The target, a transient receptor ion channel domain-containing protein from Neoptera: MADEKKHLDGVGLQIEGPGISFKRPVEMPNLPKSLSLEEKKYLLAVERGDAANVRRILQRAHRRHNIDMNCADSLGRGALVLAIEGENLEMVELLVVMGVETRDALLHAINSEFVEAVELLNYK

The starting design, a 90-residue minibinder: SEGRFRQARRDLEALAGVTENPEIKKYARILIVVLEKIRKGKGDPEVLRAFLERLYRRVERMEPKSPADKAHKELLMYLISVQLELLAAQ

Predicted starting complex, target first:
Amino acid sequence: MADEKKHLDGVGLQIEGPGISFKRPVEMPNLPKSLSLEEKKYLLAVERGDAANVRRILQRAHRRHNIDMNCADSLGRGALVLAIEGENLEMVELLVVMGVETRDALLHAINSEFVEAVELLNYK
Amino acid sequence: SEGRFRQARRDLEALAGVTENPEIKKYARILIVVLEKIRKGKGDPEVLRAFLERLYRRVERMEPKSPADKAHKELLMYLISVQLELLAAQ
């Protein structure tokens, strides 16, 4: 027979915990790895288009190996992806010259329709 | 098959050189690079196909501003369809 009691099961959202907000997903086991403070500064400088600061950060990284220049944010976006999304050709050139891995950046530039980046990354 | 790749490249280069429509010029320049990836068997074919199909629909919706613009749009759509055929043959 029909299971009419299932229609009342929407109450499960409210019973034990507060509705939508769980108290603490603080130990969520699949959280992305944390970026170091210096890696956060690096990616933020890329996103802001601060080429002078990015150059200084990467020059220091070459000497001290204090950051992973190929690190990615919580959405999986590395520095080249951020520069392409920002349509910042100068930043794309800087990151390539400084030795950042290009991996799938060409396909990302194609999908972003950023022609100058497509041509630059194809040459690389 | 190499002849088809060479002809498609020549057509894209000619289109990019003559068109005054900046979007058509941009797409022609991008398609030269995509054509090379198809020829070399590089890149994820499903990603390339999805891009080409999306671009075709976008170009199809363009409103040409002159008879030359219309001819360039139609040539671009043809060249995208050629790349889809070449990709499928890989």

The site was a mostly helical stretch of the target, with hydrophobic L106, L107, I110, V115 and V118, polar N111 and N122, and acidic E119 and E113, the latter in a loop. The binder faced it with helix 2 (K26, R29, I30, V33, V34, K37) and helix 3 (F51, R54, R58). All structures and binding effects here were computed by a structure prediction model, not measured.

## Mutant 1: F51I

F51I increased predicted affinity and became the working design. On helix 3, phenylalanine had rested against target I110 and N111, whereas isoleucine met L107. Binder Y27 gained a hydrogen bond to target E113, while binder R54 lost its salt bridge there and K26 left target V115. These mixed changes offered no clear explanation.

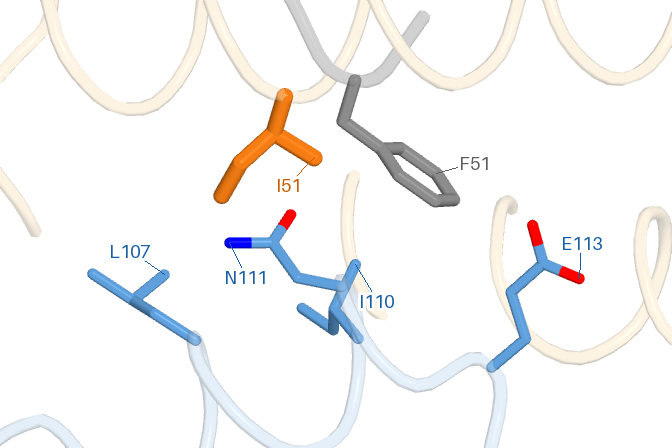
F51I, with the old side chain gray, the new one orange, and target L107, I110, N111 and E113 blue. In every panel, a dashed line is a polar contact in that particular model; the text goes by what most predictions agree on, which may be fewer bonds.

## Mutant 2: Y27K+V33L+K40Q

Y27K+V33L+K40Q ranked far worse, and the model could not place it reliably. Y27 had hydrogen-bonded to target E113, V33 had nestled among target L106, V118 and N122, and K40 had no regular partner. Leucine may have crowded valine's niche, but it was never tested alone.

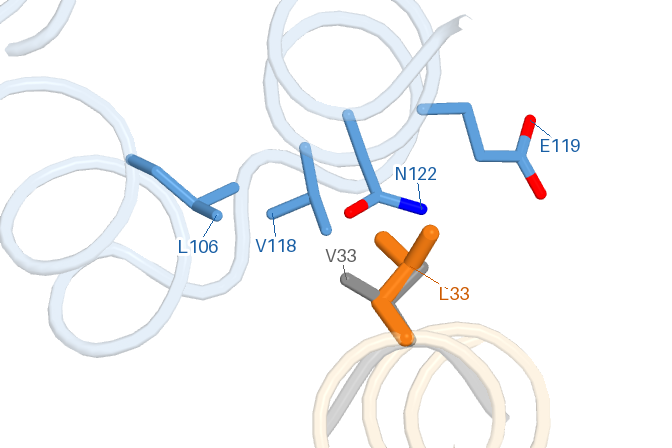
V33L overlaid on the earlier pose, near target L106, V118 and N122.

## Mutant 3: R58K

R58K left predicted affinity about unchanged and was not kept. The pose shifted, but lysine preserved the salt bridge to target E113, suggesting that either positive side chain could serve.

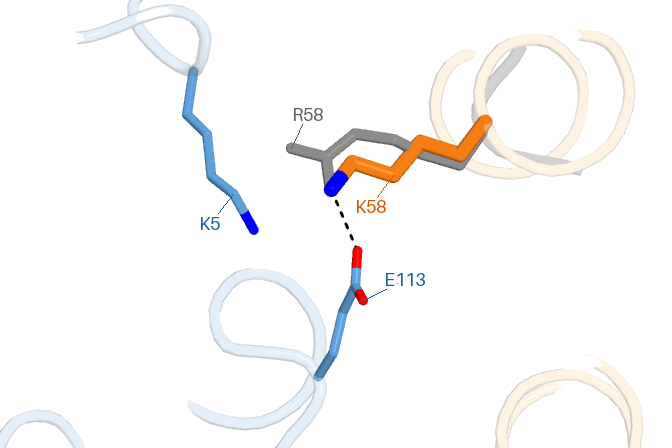
R58K in the new pose, with target K5 and E113.

## Mutant 4: R29Y+K37L+I51W

R29Y+K37L+I51W badly underperformed in silico, leaving the binding mode uncertain. It removed the charge that paired R29 with target E119, altered the side chain against target L106, and put a bulky ring where I51 had met target L107. Any of these could have contributed.

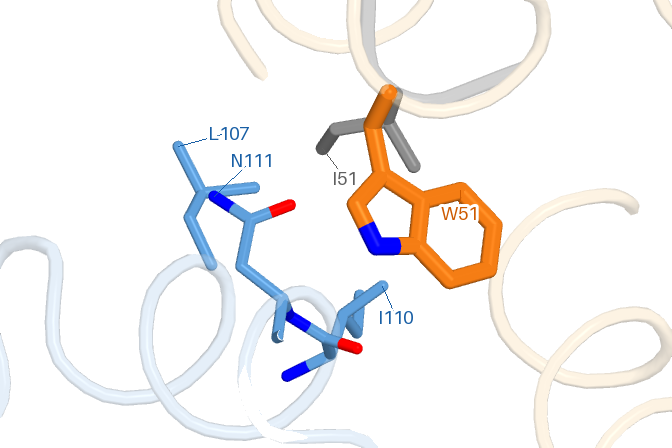
I51W overlaid on the earlier pose, near target L107, I110 and N111.

## Mutant 5: K37Q

K37Q ranked better and joined F51I in the working design. Neutral glutamine lay against target L106, as lysine had. The binder shifted, restoring K26's contact with target V115 and letting R54 hydrogen-bond to the backbone of target N111, so the benefit may have been indirect.

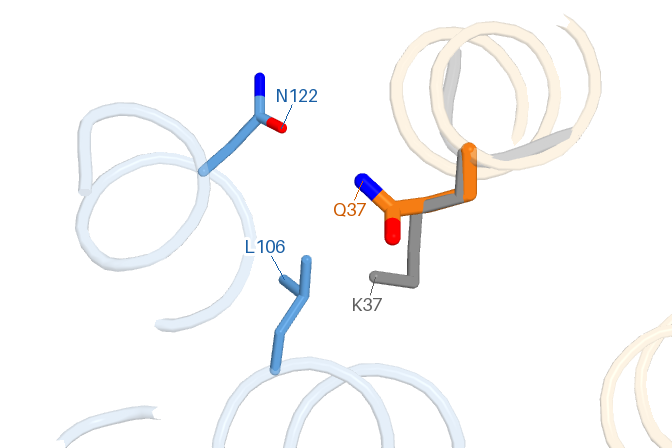
K37Q in the new pose, with target L106 and N122.

## Mutant 6: I30R+I51V+R54E

Predicted affinity fell sharply with I30R+I51V+R54E, and no dependable complex emerged. R54 had hydrogen-bonded to target N111 and paired with E113, which glutamate would probably repel. The other substitutions put a charge where I30 had touched target E113 and V115, and shortened the side chain against target I110.

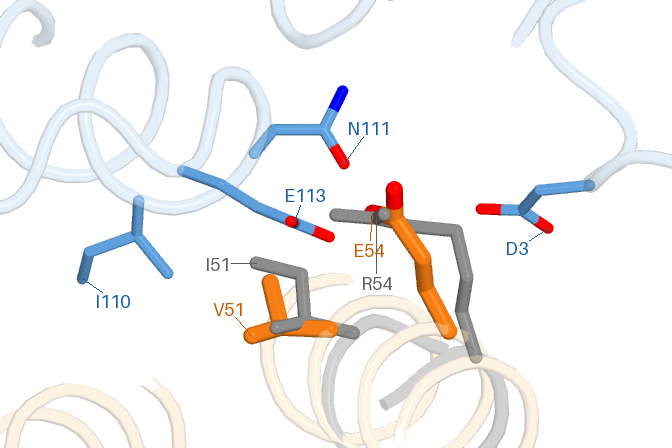
R54E and I51V overlaid on the earlier pose, near target I110, N111 and E113.

## Mutant 7: E36I+R54K+R58E

E36I+R54K+R58E was expected to reduce affinity. Position 36 lost its hydrogen bond to target N122. K54 still engaged target E113 and the N111 backbone, but not the N111 side chain. E58 replaced a salt bridge with a like charge beside target E113, which binder Y27 also left. Repulsion plausibly played a part.

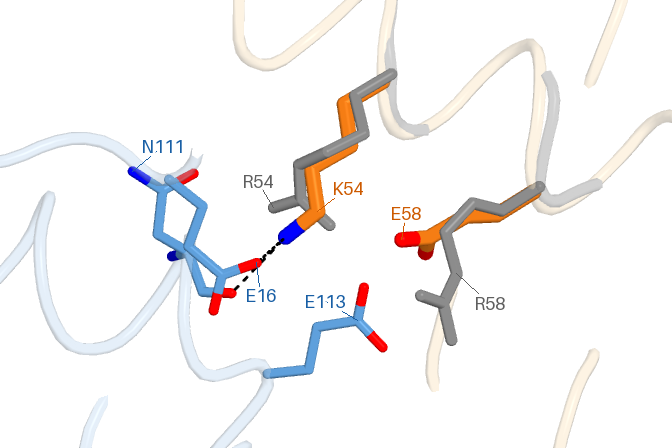
R54K and R58E in the new pose, with target N111 and E113.

## Mutant 8: K26V

K26V underperformed the working design in silico. In a shifted pose, valine still touched target V115 but could not reproduce lysine's salt bridge to E113. Hydrophobic contact alone apparently offered less here.

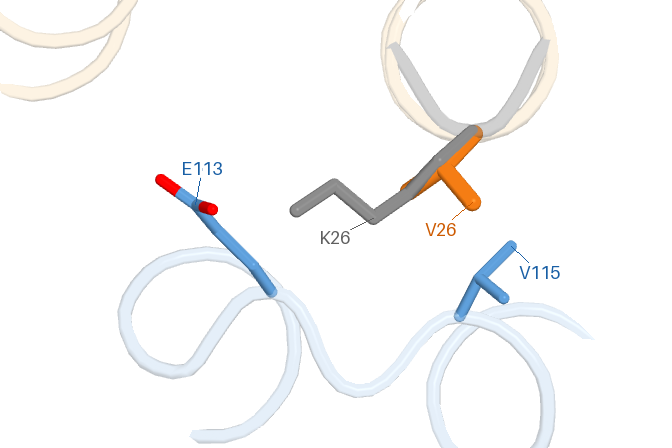
K26V in the new pose, with target E113 and V115.

## Mutant 9: R29Y

On its own, R29Y greatly decreased predicted affinity. Tyrosine kept arginine's contacts with target V115 and E119 and added V118, but forfeited the E119 salt bridge. Binder I30 also left target V115, and I51 moved from target I110 to L107. The ring seemed a poor exchange for the charge.

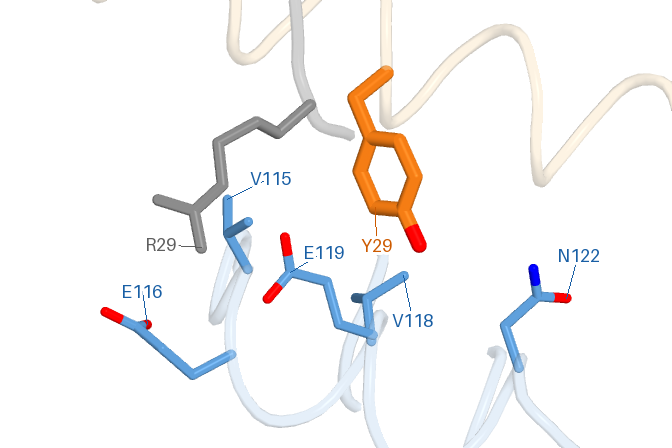
R29Y beside target V115, V118 and E119.

## Mutant 10: R29W

R29W ranked far worse, with no trustworthy placement. Like tyrosine, tryptophan is bulky and cannot form a salt bridge with target E119, which strengthened the case for arginine.

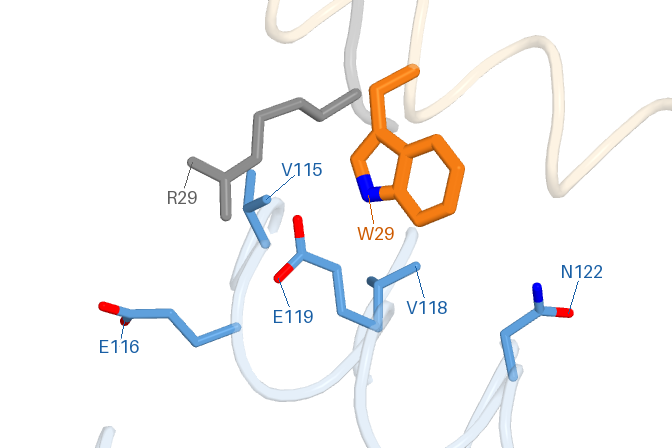
R29W near target V115, V118 and E119.

## Mutant 11: V33S+R57Y+R61V

V33S+R57Y+R61V was expected to reduce affinity severely, and its docking was unresolved. Neither R57 nor R61 had consistently touched the target. Suspicion therefore fell on the small, polar serine replacing valine against target L106 and V118, although its effect was not isolated.

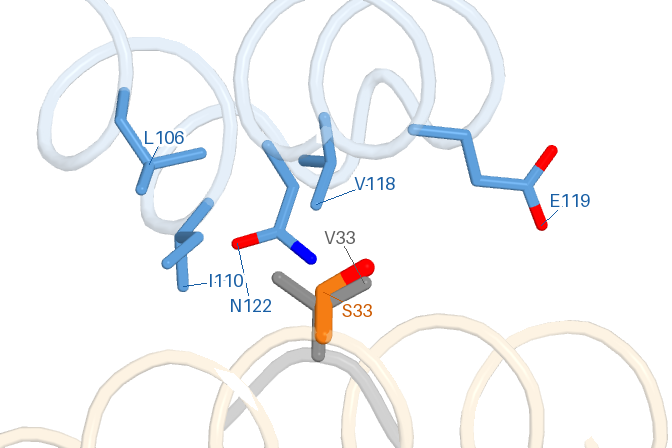
V33S near target L106, V118 and N122.

## Mutant 12: E36D

E36D ranked level with the working design and was set aside. The shorter aspartate lost the hydrogen bond to target N122 and only grazed it. Binder Q37 formed one instead, perhaps compensating.

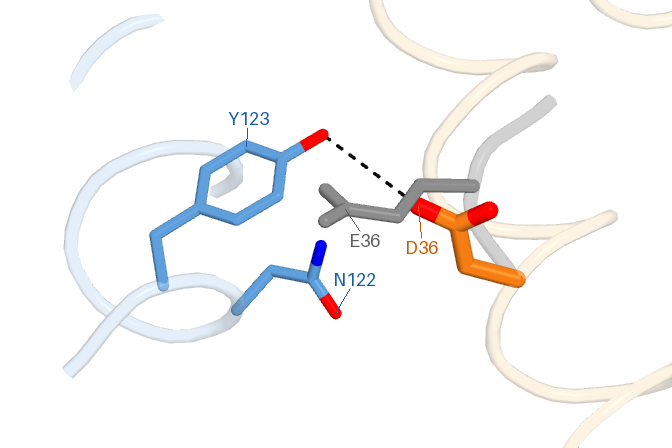
E36D with target N122 and Y123.

## Mutant 13: R29V+R54S+R61W

With R29V+R54S+R61W, predicted affinity dropped steeply. V29 touched target E119 without a salt bridge, S54 gave up target N111 and E113, and position 61 stayed unengaged. As the pose moved, binder V33 reached target I110 and Y27 lost its hydrogen bond. The missing polar interactions likely outweighed the added packing.

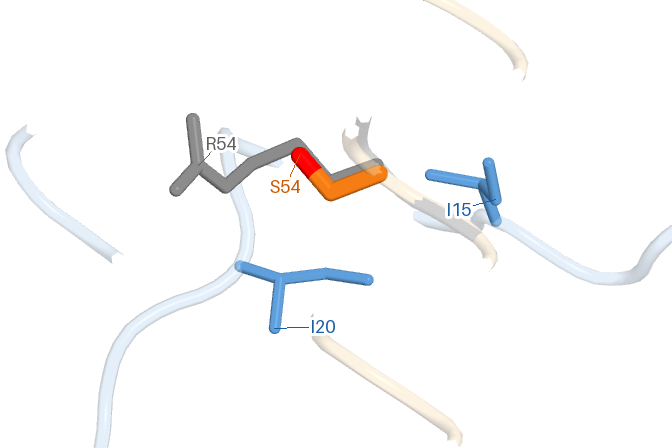
R54S in the new pose, with target I15 and I20.

## Mutant 14: I51F+R58K+Q83N

I51F+R58K+Q83N strongly outperformed the working design in silico and replaced it. Isoleucine had touched target I110, and the restored phenylalanine covered N111 too, while binder L48 gained target L107. K58 kept the salt bridge to target E113, and N83, on helix 4, made no lasting contact.

No single substitution could claim the gain. Earlier, isoleucine had beaten phenylalanine and R58K had been neutral, so the surrounding sequence, now including Q37, may have mattered.

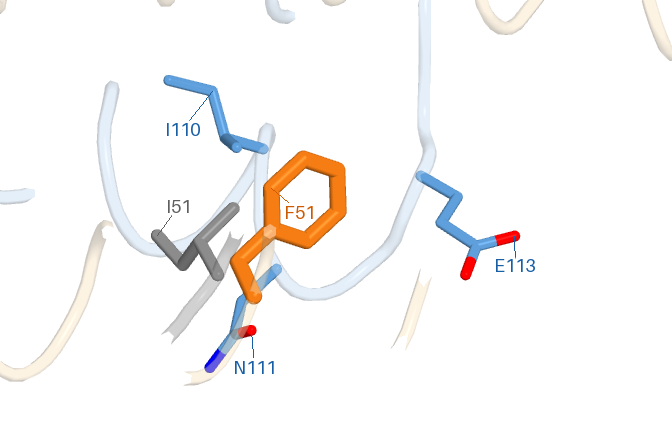
I51F beside target I110, N111 and E113.

## Mutant 15: F51K

F51K ranked far below the new working design. Lysine still touched target I110 and even added a salt bridge to E113. However, binder V34 lost target I110, L48 lost target L107, and R54 lost the target N111 backbone. A hydrophobic residue at 51 seemed to support the neighboring contacts.

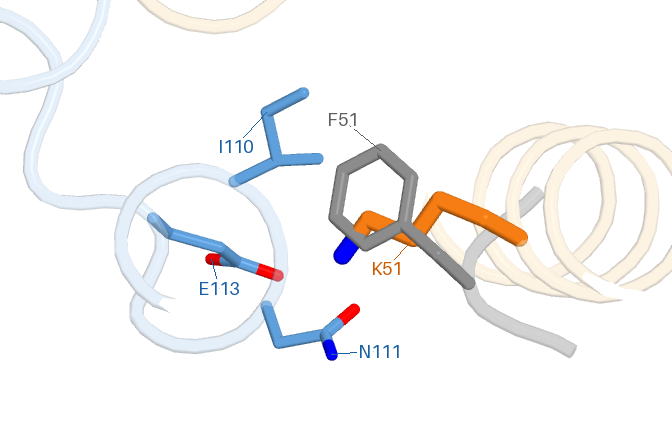
F51K beside target I110, N111 and E113.

## Mutant 16: Y27D+S81A+N83I

Y27D+S81A+N83I brought a large decrease in predicted affinity. Tyrosine's hydrogen bond to target E113 gave way to a negative charge close to that glutamate. Binder positions 81 and 83 remained off the interface, making aspartate the likeliest, though unproven, cause.

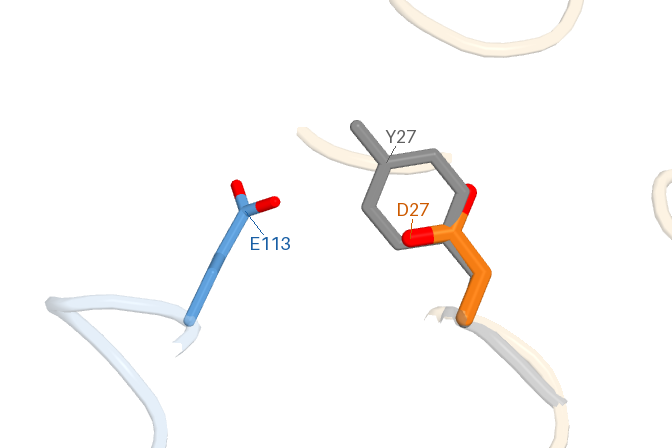
Y27D in the new pose, with target E113.

## Mutant 17: K26M+E36N+Q37H

K26M+E36N+Q37H underperformed by a wide margin in silico and yielded no convincing complex. Methionine removed the charge that paired K26 with target E113, and histidine put a ring where Q37 had met target L106. E36 had by then no stable partner. Their separate effects remained unknown.

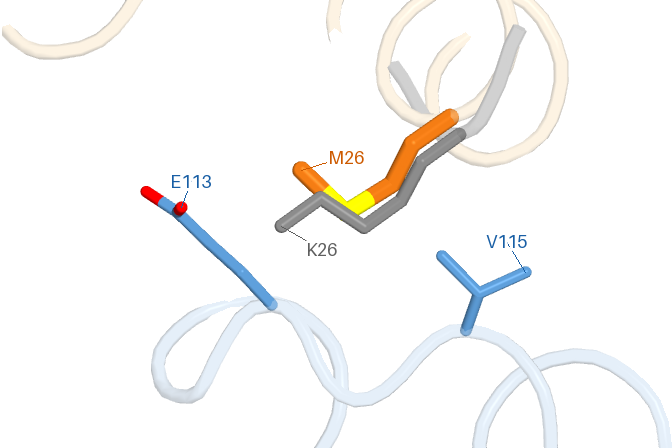
K26M near target E113 and V115.

## What this target wants

The best design was mutant 14, which ranked far above the start and differed from it by K37Q+R58K+Q83N: SEGRFRQARRDLEALAGVTENPEIKKYARILIVVLEQIRKGKGDPEVLRAFLERLYRKVERMEPKSPADKAHKELLMYLISVNLELLAAQ

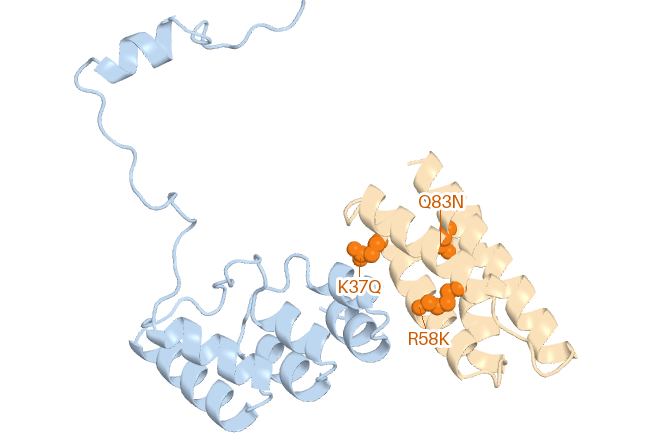
The final complex, with the target pale blue, the binder pale orange, and K37Q, R58K and Q83N as orange spheres.

The predictions favored a hydrophobic center, with binder I30, V33, V34, L48 and F51 covering target L106, L107, I110, V115 and V118. Position 51 suited phenylalanine or isoleucine, depending on context, and position 37 did better with glutamine than lysine.

Around that center, they favored positive charges and hydrogen bond donors: binder R29 for target E119, and binder K26, Y27, R54 and lysine or arginine at 58 for target E113, with R54 also holding the target N111 backbone.

They disfavored aromatic residues at 29, valine at 26 and lysine at 51. Combined mutants argued, less directly, against replacing binder V33 or placing acidic side chains near target E113.